The target is an HTH araC/xylS-type domain-containing protein from Paenibacillus.

Target sequence: MERQYRYFERIIAYMEGNYMKDLSLEQLCAEVSLSTTYVNHILKSCTHRTFIHVLNEIRIKKACEYLEDDRLKVREIAEKTGFRSSKYFIKIFKDMQGVTPGQYKR

Starting nanobody, numbered sequentially along the chain: QVQLQESGGGLVQAGGSLRLSCAASGRTSRRYVMGWFRQAPGKEREFVTAIDPNDGSTNYADSVKGRFTISRDNAKNTAYLQMNSLKPEDTAVYYCAGAFFFLTSRGRYYDYWGQGTQVTVSS

Co-folded model of the target and the binder:
């Protein structure tokens, strides 16, 4: 249990440092020197989430911080947070926050 | 930016019930994990329960399973903790907490904290 939490903290730290990039589960696993099965187990046990869900949650949290800056457009924030398209970003943002990025800004 | 306010604490006899509420205000995300922690005198703060507003997933500390139930009302940005079959060892200050990221029992991942509400269970 203590070892599992230490691995979890390394996993999250890496994801928080690299969320803006095209980060894959395989890249994460290689960096932390763990199998995909074990990384998925850790994430499920500690968060009840998949890799992509956790990555998107990190990205959306950062997007909320960017949205406080009135000068940044939604498309720019999608790019800065690592989303491949503004359309997908808006969908995920609404799913997680209950409002669109435009509504959140207000 | 987010303020959390607990209510519903008080004095209750062993075997009794209480319902705590945690209301979120300010610049709130409408969808974040809400959890409850507690701290008894002279002890470290411990996890009680949390709920994910998106899929309703919950996590409970072993000491409260079967007795406590967490729920939420996403429209009101409010979480509730129904505490049944209360014991003297449940006496503590109960804190509401909010997390942006995910459902976890680890307090360091909670970004927002309330001021706490006292629950006292007499024998």
């Amino acid at each position: 249990m203590e070892r599992q939490y230490r691995y979890f903290e390394r996993i999250i730290a890496y994801m928080e440092g690299n969320y803006m990039k095209d980060l894959s589960l395989e890249q994460l696993c290689a960096e932390v020197s763990l199998s995909t099965t074990y990384v998925n187990h850790i994430l499920k046990s500690c968060t009840h989430r998949t890799f992509i869900h956790v990555l998107n949650e990190i990205r959306i949290k950062k997007a909320c911080e960017y949205l406080e800056d009135d000068r940044l457009k939604v498309r720019e924030i999608a790019e800065k947070t690592g989303f491949r398209s503004s359309k997908y970003f808006i969908k995920i943002f609404k799913d997680m926050q209950g409002v669109t990025p435009g509504q959140y800004k207000r | 930016q987010v303020q959390l306010q607990e209510s519903g604490g008080g004095l209750v006899q062993a075997g009794g019930s209480l319902r705590l509420s945690c209301a979120a205000s300010g610049r709130t995300s409408r969808r974040y994990v809400m959890g409850w922690f507690r701290q008894a005198p002279g002890k470290e703060r411990e996890f009680v329960t949390a709920i994910d507003p998106n899929d309703g997933s919950t996590n409970y500390a072993d000491s409260v399973k079967g007795r406590f139930t967490i729920s939420r009302d996403n429209a009101k940005n409010t979480a509730y903790l129904q505490m049944n079959s209360l014991k003297p060892e449940d006496t503590a200050v109960y804190y509401c907490a909010g997390a942006f990221f995910f459902l976890t029992s680890r307090g360091r991942y909670y970004d927002y904290w309330g001021q706490g509400t006292q629950v006292t269970v007499s024998s």

The effects reported here come from computed structures, not measurements, and real binding may differ.

## Design 1: positions 52 and 106

Changing the nanobody's aspartate 52 to lysine and arginine 106 to serine was predicted to diminish binding relative to the incumbent, the best design so far. Asp52 had formed a salt bridge with target Arg49, while Arg106 had paired with target Glu9 and lain against Tyr5. No reliable pose emerged, perhaps because lysine repelled Arg49 and serine could not pair with Glu9.

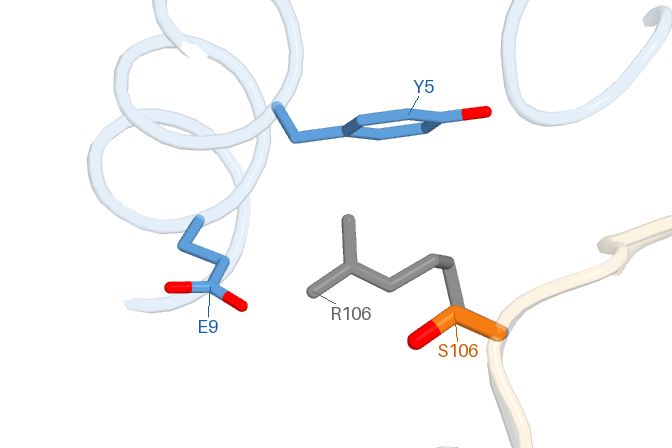
Arginine 106 to serine, overlaid on the earlier pose near Tyr5 and Glu9, with the old side chain gray, the new orange and target residues blue. In every panel, a dashed line is a polar contact in that particular model; the text counts only contacts that most of the models share.

## Design 2: positions 101 and 109

With phenylalanine 101 changed to aspartate and tyrosine 109 to glutamate, predicted binding was weaker. These CDR3 rings had covered target Glu57, Ile58 and Lys61, and target Phe8 and Ile12, respectively. The variant could not be placed confidently; burying charges against such largely nonpolar surfaces was probably costly.

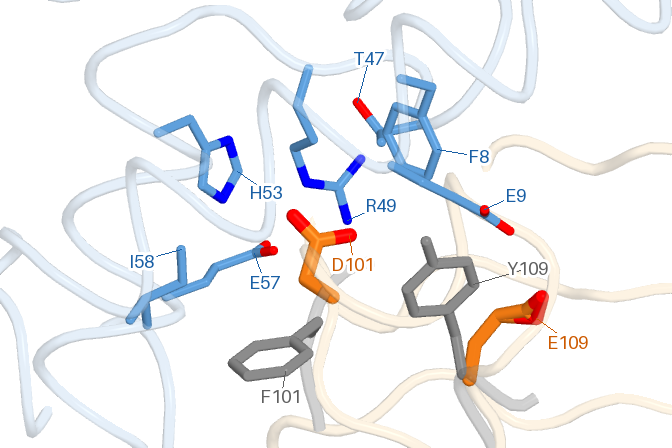
Phenylalanine 101 to aspartate and tyrosine 109 to glutamate, overlaid on the earlier pose near target Phe8, Glu9, Glu57 and Ile58.

## Design 3: positions 100 and 101

Substituting both phenylalanine 100 and phenylalanine 101 to asparagine left the design behind in the prediction. Phe100 had rested on target Lys61, Cys64 and Gln97, beside the patch covered by Phe101. The pose became uncertain, suggesting that small polar amides could not replace both hydrophobic rings.

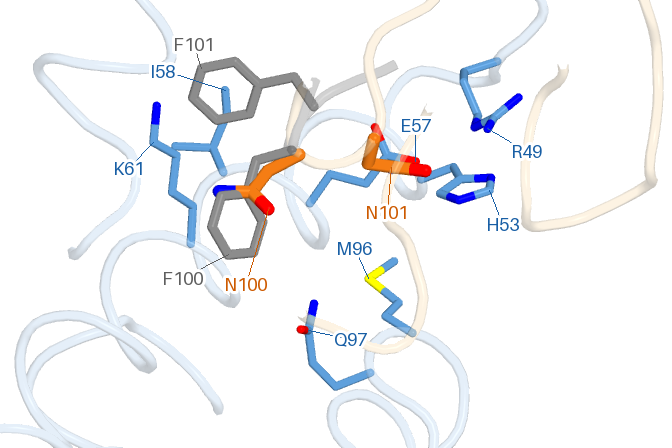
Phenylalanines 100 and 101 to asparagine, overlaid on the earlier pose near target Glu57, Ile58, Lys61 and Gln97.

## Design 4: position 111

Aspartate 111 to glutamate left predicted affinity essentially unchanged, and the incumbent stayed. The longer acid only grazed target Lys61, where aspartate had made a salt bridge, and the nanobody's Arg30 lost a backbone hydrogen bond to target Gln97. Neither contact appeared indispensable here.

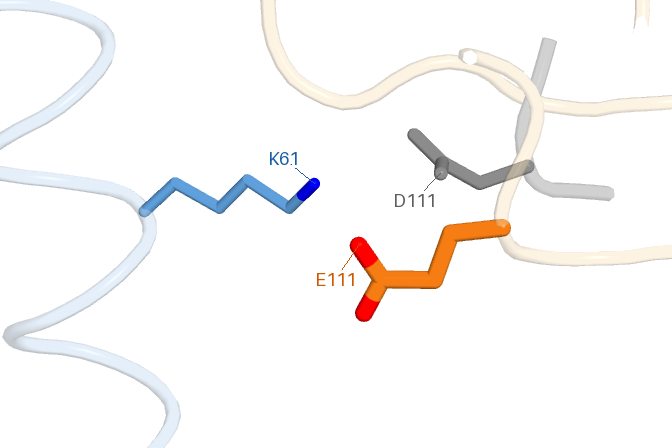
Aspartate 111 to glutamate beside target Lys61.

## Design 5: position 101

Phenylalanine 101 to leucine was predicted to boost binding greatly, and this design became the incumbent. Leucine lay against the same target residues, Glu57, Ile58 and Lys61. The new contacts arose in CDR1: Ser29 hydrogen-bonded to the backbone of target Gln97, while Arg30 gained a salt bridge with target Glu57 and a hydrogen bond to the Met96 backbone. A smaller, nonaromatic side chain may have let the neighboring loop settle closer.

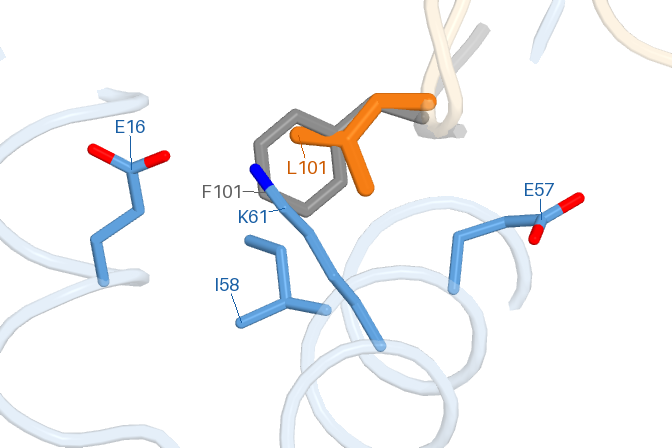
Phenylalanine 101 to leucine among target Glu16, Glu57, Ile58 and Lys61.

## Design 6: positions 54 and 103

Predicted affinity rose with asparagine 54 to serine and leucine 103 to glycine, and both were carried forward. Before and after, position 54 merely brushed target Arg49, with serine also near His53, and position 103 only skimmed target Cys46. Elsewhere, the Leu101 backbone gained a hydrogen bond to target Arg49, and the nanobody's Thr104 settled onto target Phe8. Glycine may have relaxed CDR3, although the substitutions were not tested separately.

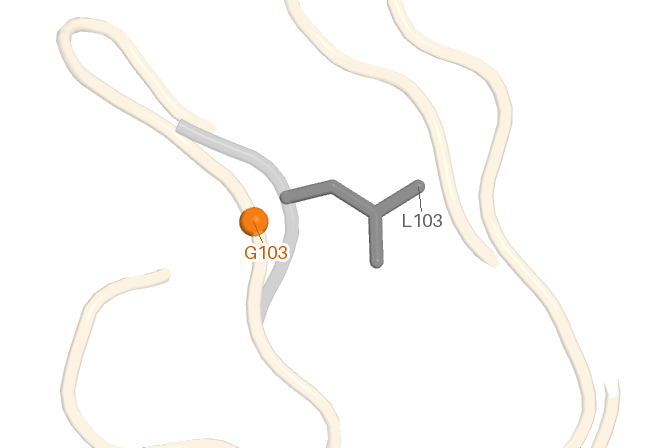
Leucine 103 to glycine, with no target residue near enough to draw.

## Design 7: positions 27 and 101

The design combining arginine 27 to asparagine with leucine 101 to isoleucine came out behind in the prediction. Arg27 in CDR1 had lain along target Tyr104 and bonded to its backbone; asparagine made a hydrogen bond but lost the packing. Isoleucine preserved leucine's contacts, while the nanobody's Tyr109 slipped off target Ile12. Either the shorter side chain at 27 or the altered branching at 101 could have been responsible.

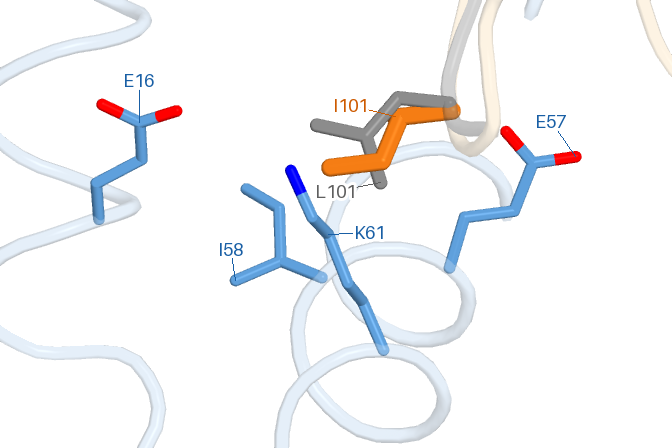
Leucine 101 to isoleucine among target Glu16, Glu57, Ile58 and Lys61.

## Design 8: position 109

After tyrosine 109 to leucine, predicted binding was much weaker. The ring had covered target Phe8 and Ile12, and without it no dependable pose was found. Hydrophobic character alone seemed insufficient, perhaps because leucine lacked tyrosine's reach and flat face.

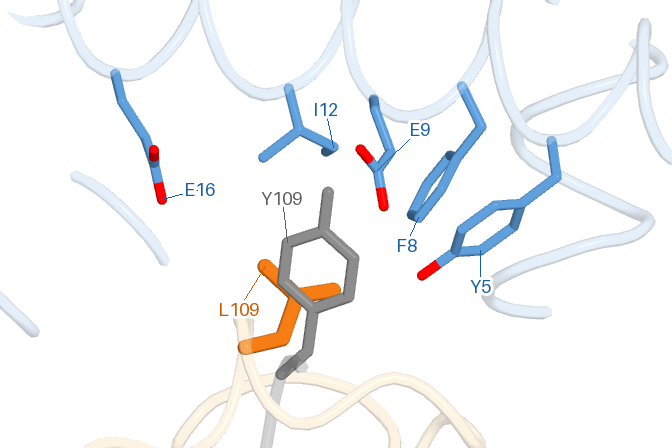
Tyrosine 109 to leucine near target Tyr5, Phe8, Glu9, Ile12 and Glu16.

## Design 9: positions 54 and 101

Serine 54 to asparagine, together with leucine 101 to tyrosine, lowered predicted affinity. Position 54 remained marginal, and tyrosine kept the packing on target Glu57, Ile58 and Lys61 and the backbone bond to Arg49. The contacts did not explain the decline, though it echoed the earlier preference for leucine over a ring.

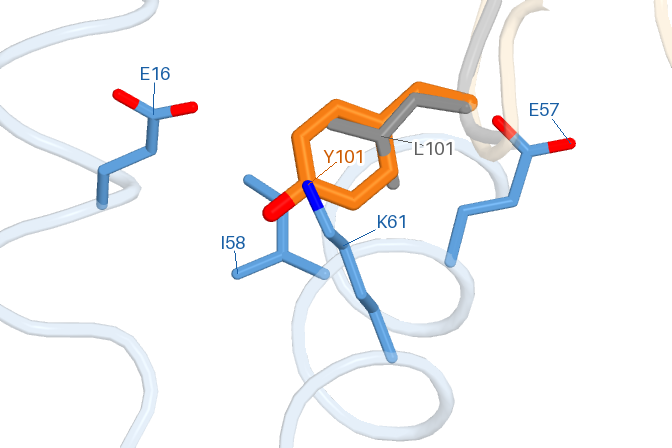
Leucine 101 to tyrosine among target Glu16, Glu57, Ile58 and Lys61.

## Design 10: positions 54 and 57

Pairing serine 54 to asparagine with serine 57 to tyrosine put the design ahead in the prediction, making it the incumbent. Ser57 in CDR2 had scarcely reached target His48, whereas tyrosine packed against it. The nanobody's Asp55 also gained a hydrogen bond to His48, and Phe102 gained contact with target Val54. Since Asn54 stayed peripheral, the new ring was the likelier contributor, though it was never tested alone.

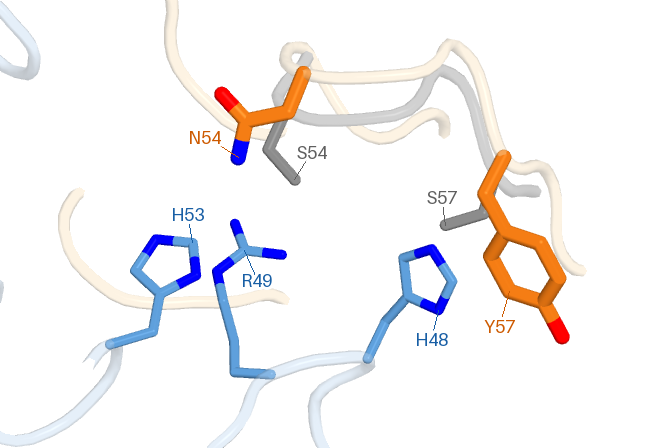
Serine 54 to asparagine and serine 57 to tyrosine near target His48, Arg49 and His53.

## Design 11: position 52

Aspartate 52 to leucine was predicted to diminish binding. Leucine touched both target His48 and Arg49 but gave up aspartate's salt bridge to the latter. Nonpolar contact apparently could not replace a complementary charge on this target loop.

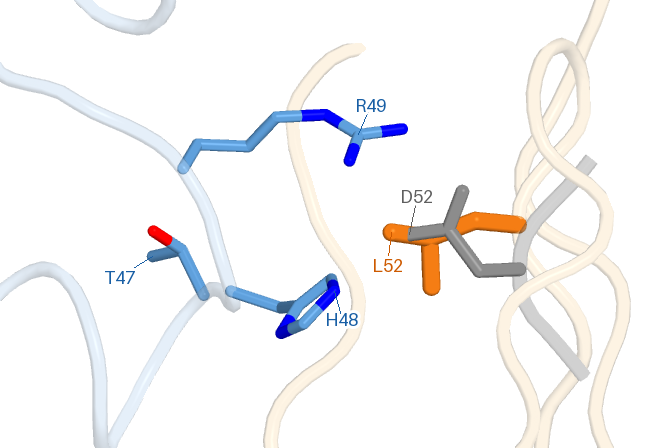
Aspartate 52 to leucine beside target Thr47, His48 and Arg49.

## Design 12: position 109

Predicted affinity fell with tyrosine 109 to phenylalanine. The ring still covered target Phe8 and Ile12, and now met Glu9 as well. Tyrosine's hydroxyl had shown no hydrogen bond to the target, so the contacts left its advantage unexplained.

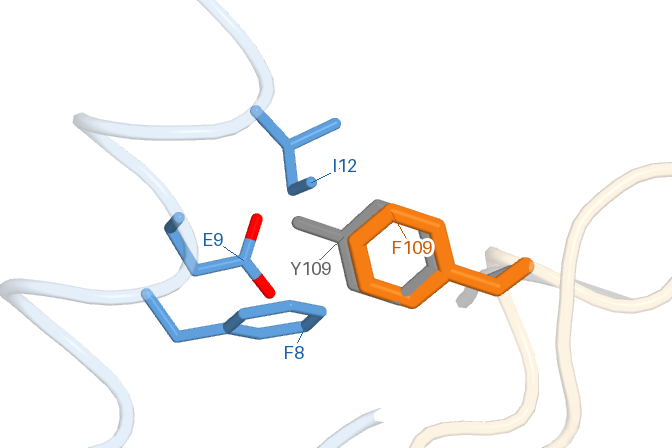
Tyrosine 109 to phenylalanine beside target Phe8, Glu9 and Ile12.

## Design 13: positions 27 and 104

With arginine 27 to histidine and threonine 104 to valine, the design came out far behind in the prediction. Arg27 had by then formed a salt bridge with target Glu68 besides holding target Tyr104; histidine made no lasting contact. Valine left target Phe8 and only grazed Cys46 and Thr47. The CDR1 bonds gained in design 5 vanished too, suggesting a wider loosening that could not be assigned to one substitution.

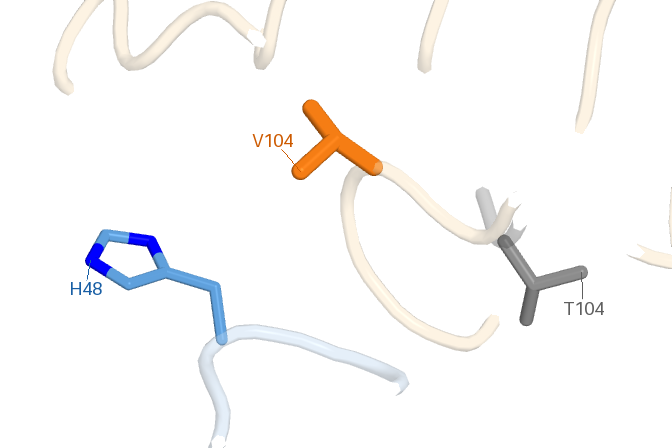
Threonine 104 to valine near target His48, with the old nanobody overlaid on the new pose.

## Design 14: positions 100 and 102

Phenylalanine 100 to aspartate plus phenylalanine 102 to leucine made predicted binding much weaker. Phe100 had sat against target Ile60, Lys61, Cys64 and Gln97, and Phe102 had spanned target Phe8, Ile12, Thr47, Arg49 and Val54. No trustworthy pose remained. Charging one hydrophobic anchor while shrinking the other plausibly disrupted the center of the interface.

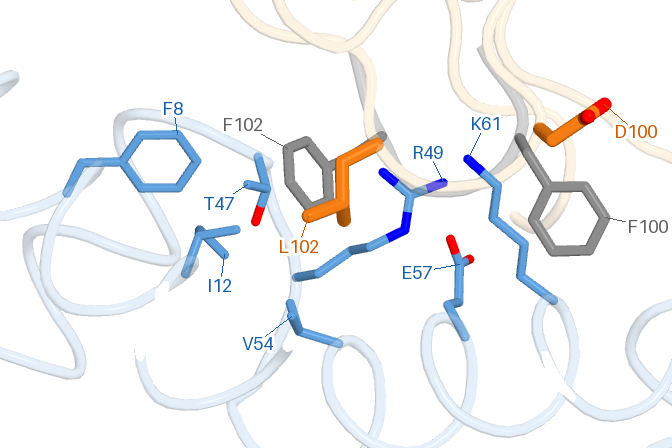
Phenylalanine 100 to aspartate and phenylalanine 102 to leucine near target Phe8, Ile12, Val54 and Lys61.

## Design 15: position 101

Leucine 101 to lysine made no appreciable difference to predicted binding, so leucine was retained. Lysine kept the packing on target Glu57, Ile58 and Lys61 and added a salt bridge to Glu16. Its methylene chain probably stood in for leucine, while the cost of desolvating its charge may have offset the new pairing.

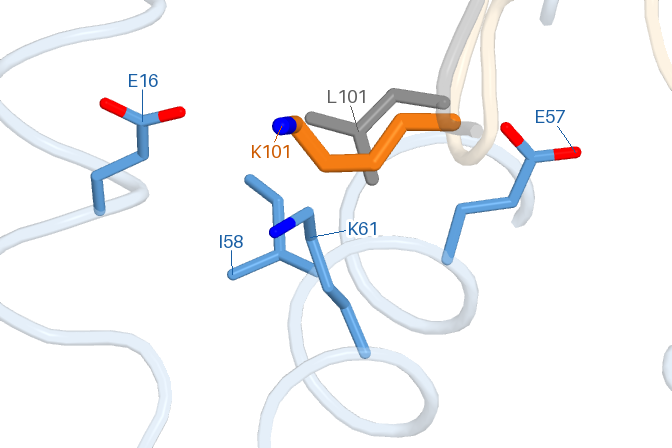
Leucine 101 to lysine among target Glu16, Glu57, Ile58 and Lys61.

## Design 16: position 111

Predicted affinity fell sharply with aspartate 111 to leucine. The salt bridge to target Lys61 was no longer possible, and the pose was uncertain. Because glutamate had been tolerated without that bridge, a nearby negative charge or an effect on CDR3 shape may have mattered more than the bond itself.

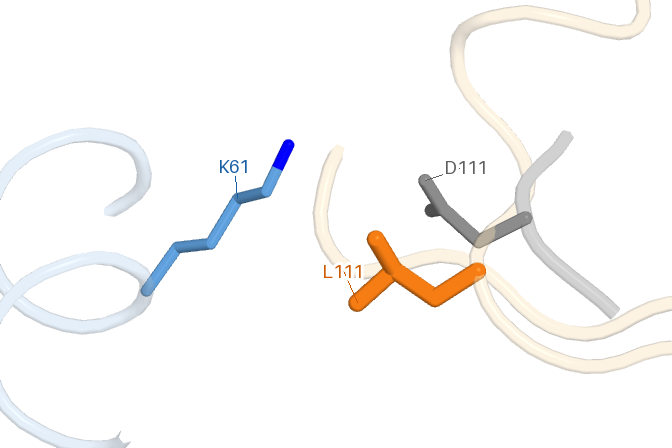
Aspartate 111 to leucine beside target Lys61.

## Design 17: positions 105 and 111

Serine 105 to asparagine with aspartate 111 to glycine was predicted to diminish binding greatly. Asparagine hydrogen-bonded to target Tyr5, where serine had made no stable contact, but glycine lost hold of target Lys61. In light of design 16, removing the acid was the more probable cause.

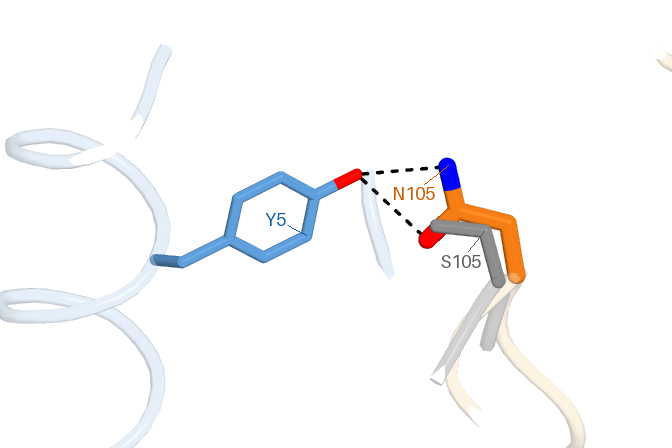
Serine 105 to asparagine beside target Tyr5.

## What the target wants

Design 10 was the best overall, with a confidently modelled interface and much stronger predicted binding than the start. It carried serine 57 to tyrosine, phenylalanine 101 to leucine and leucine 103 to glycine, with position 54 back at asparagine.

Final sequence: QVQLQESGGGLVQAGGSLRLSCAASGRTSRRYVMGWFRQAPGKEREFVTAIDPNDGYTNYADSVKGRFTISRDNAKNTAYLQMNSLKPEDTAVYYCAGAFLFGTSRGRYYDYWGQGTQVTVSS

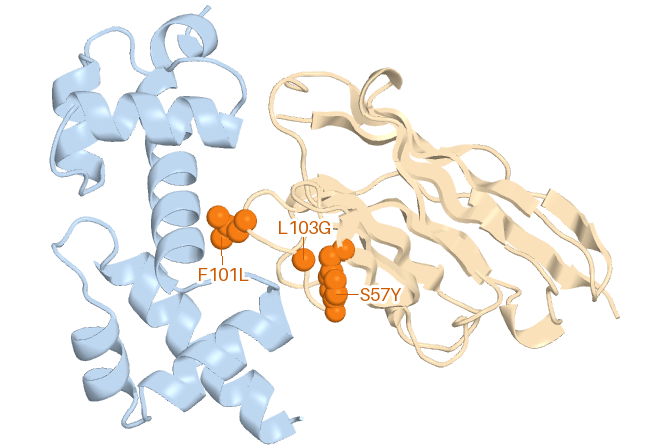
The final complex, with the target pale blue, the nanobody pale orange and side chains differing from the start as orange spheres.

The predictions favored a hydrophobic CDR3 across the target's helices: phenylalanines at 100 and 102, leucine or lysine at 101, and specifically tyrosine at 109, over target Phe8 and Ile12. Around this core they favored matched charges: Asp52 facing target Arg49, an acid at 111 near target Lys61, and Arg27 and Arg30 reaching target Glu68 and Glu57. Tyrosine at 57, against target His48, and glycine at 103 also appeared useful, though each arrived with a second substitution.

The predictions argued against short polar or acidic residues in the core, a ring at 101, shorter side chains at 27, and removing the negative charge at 52 or 111.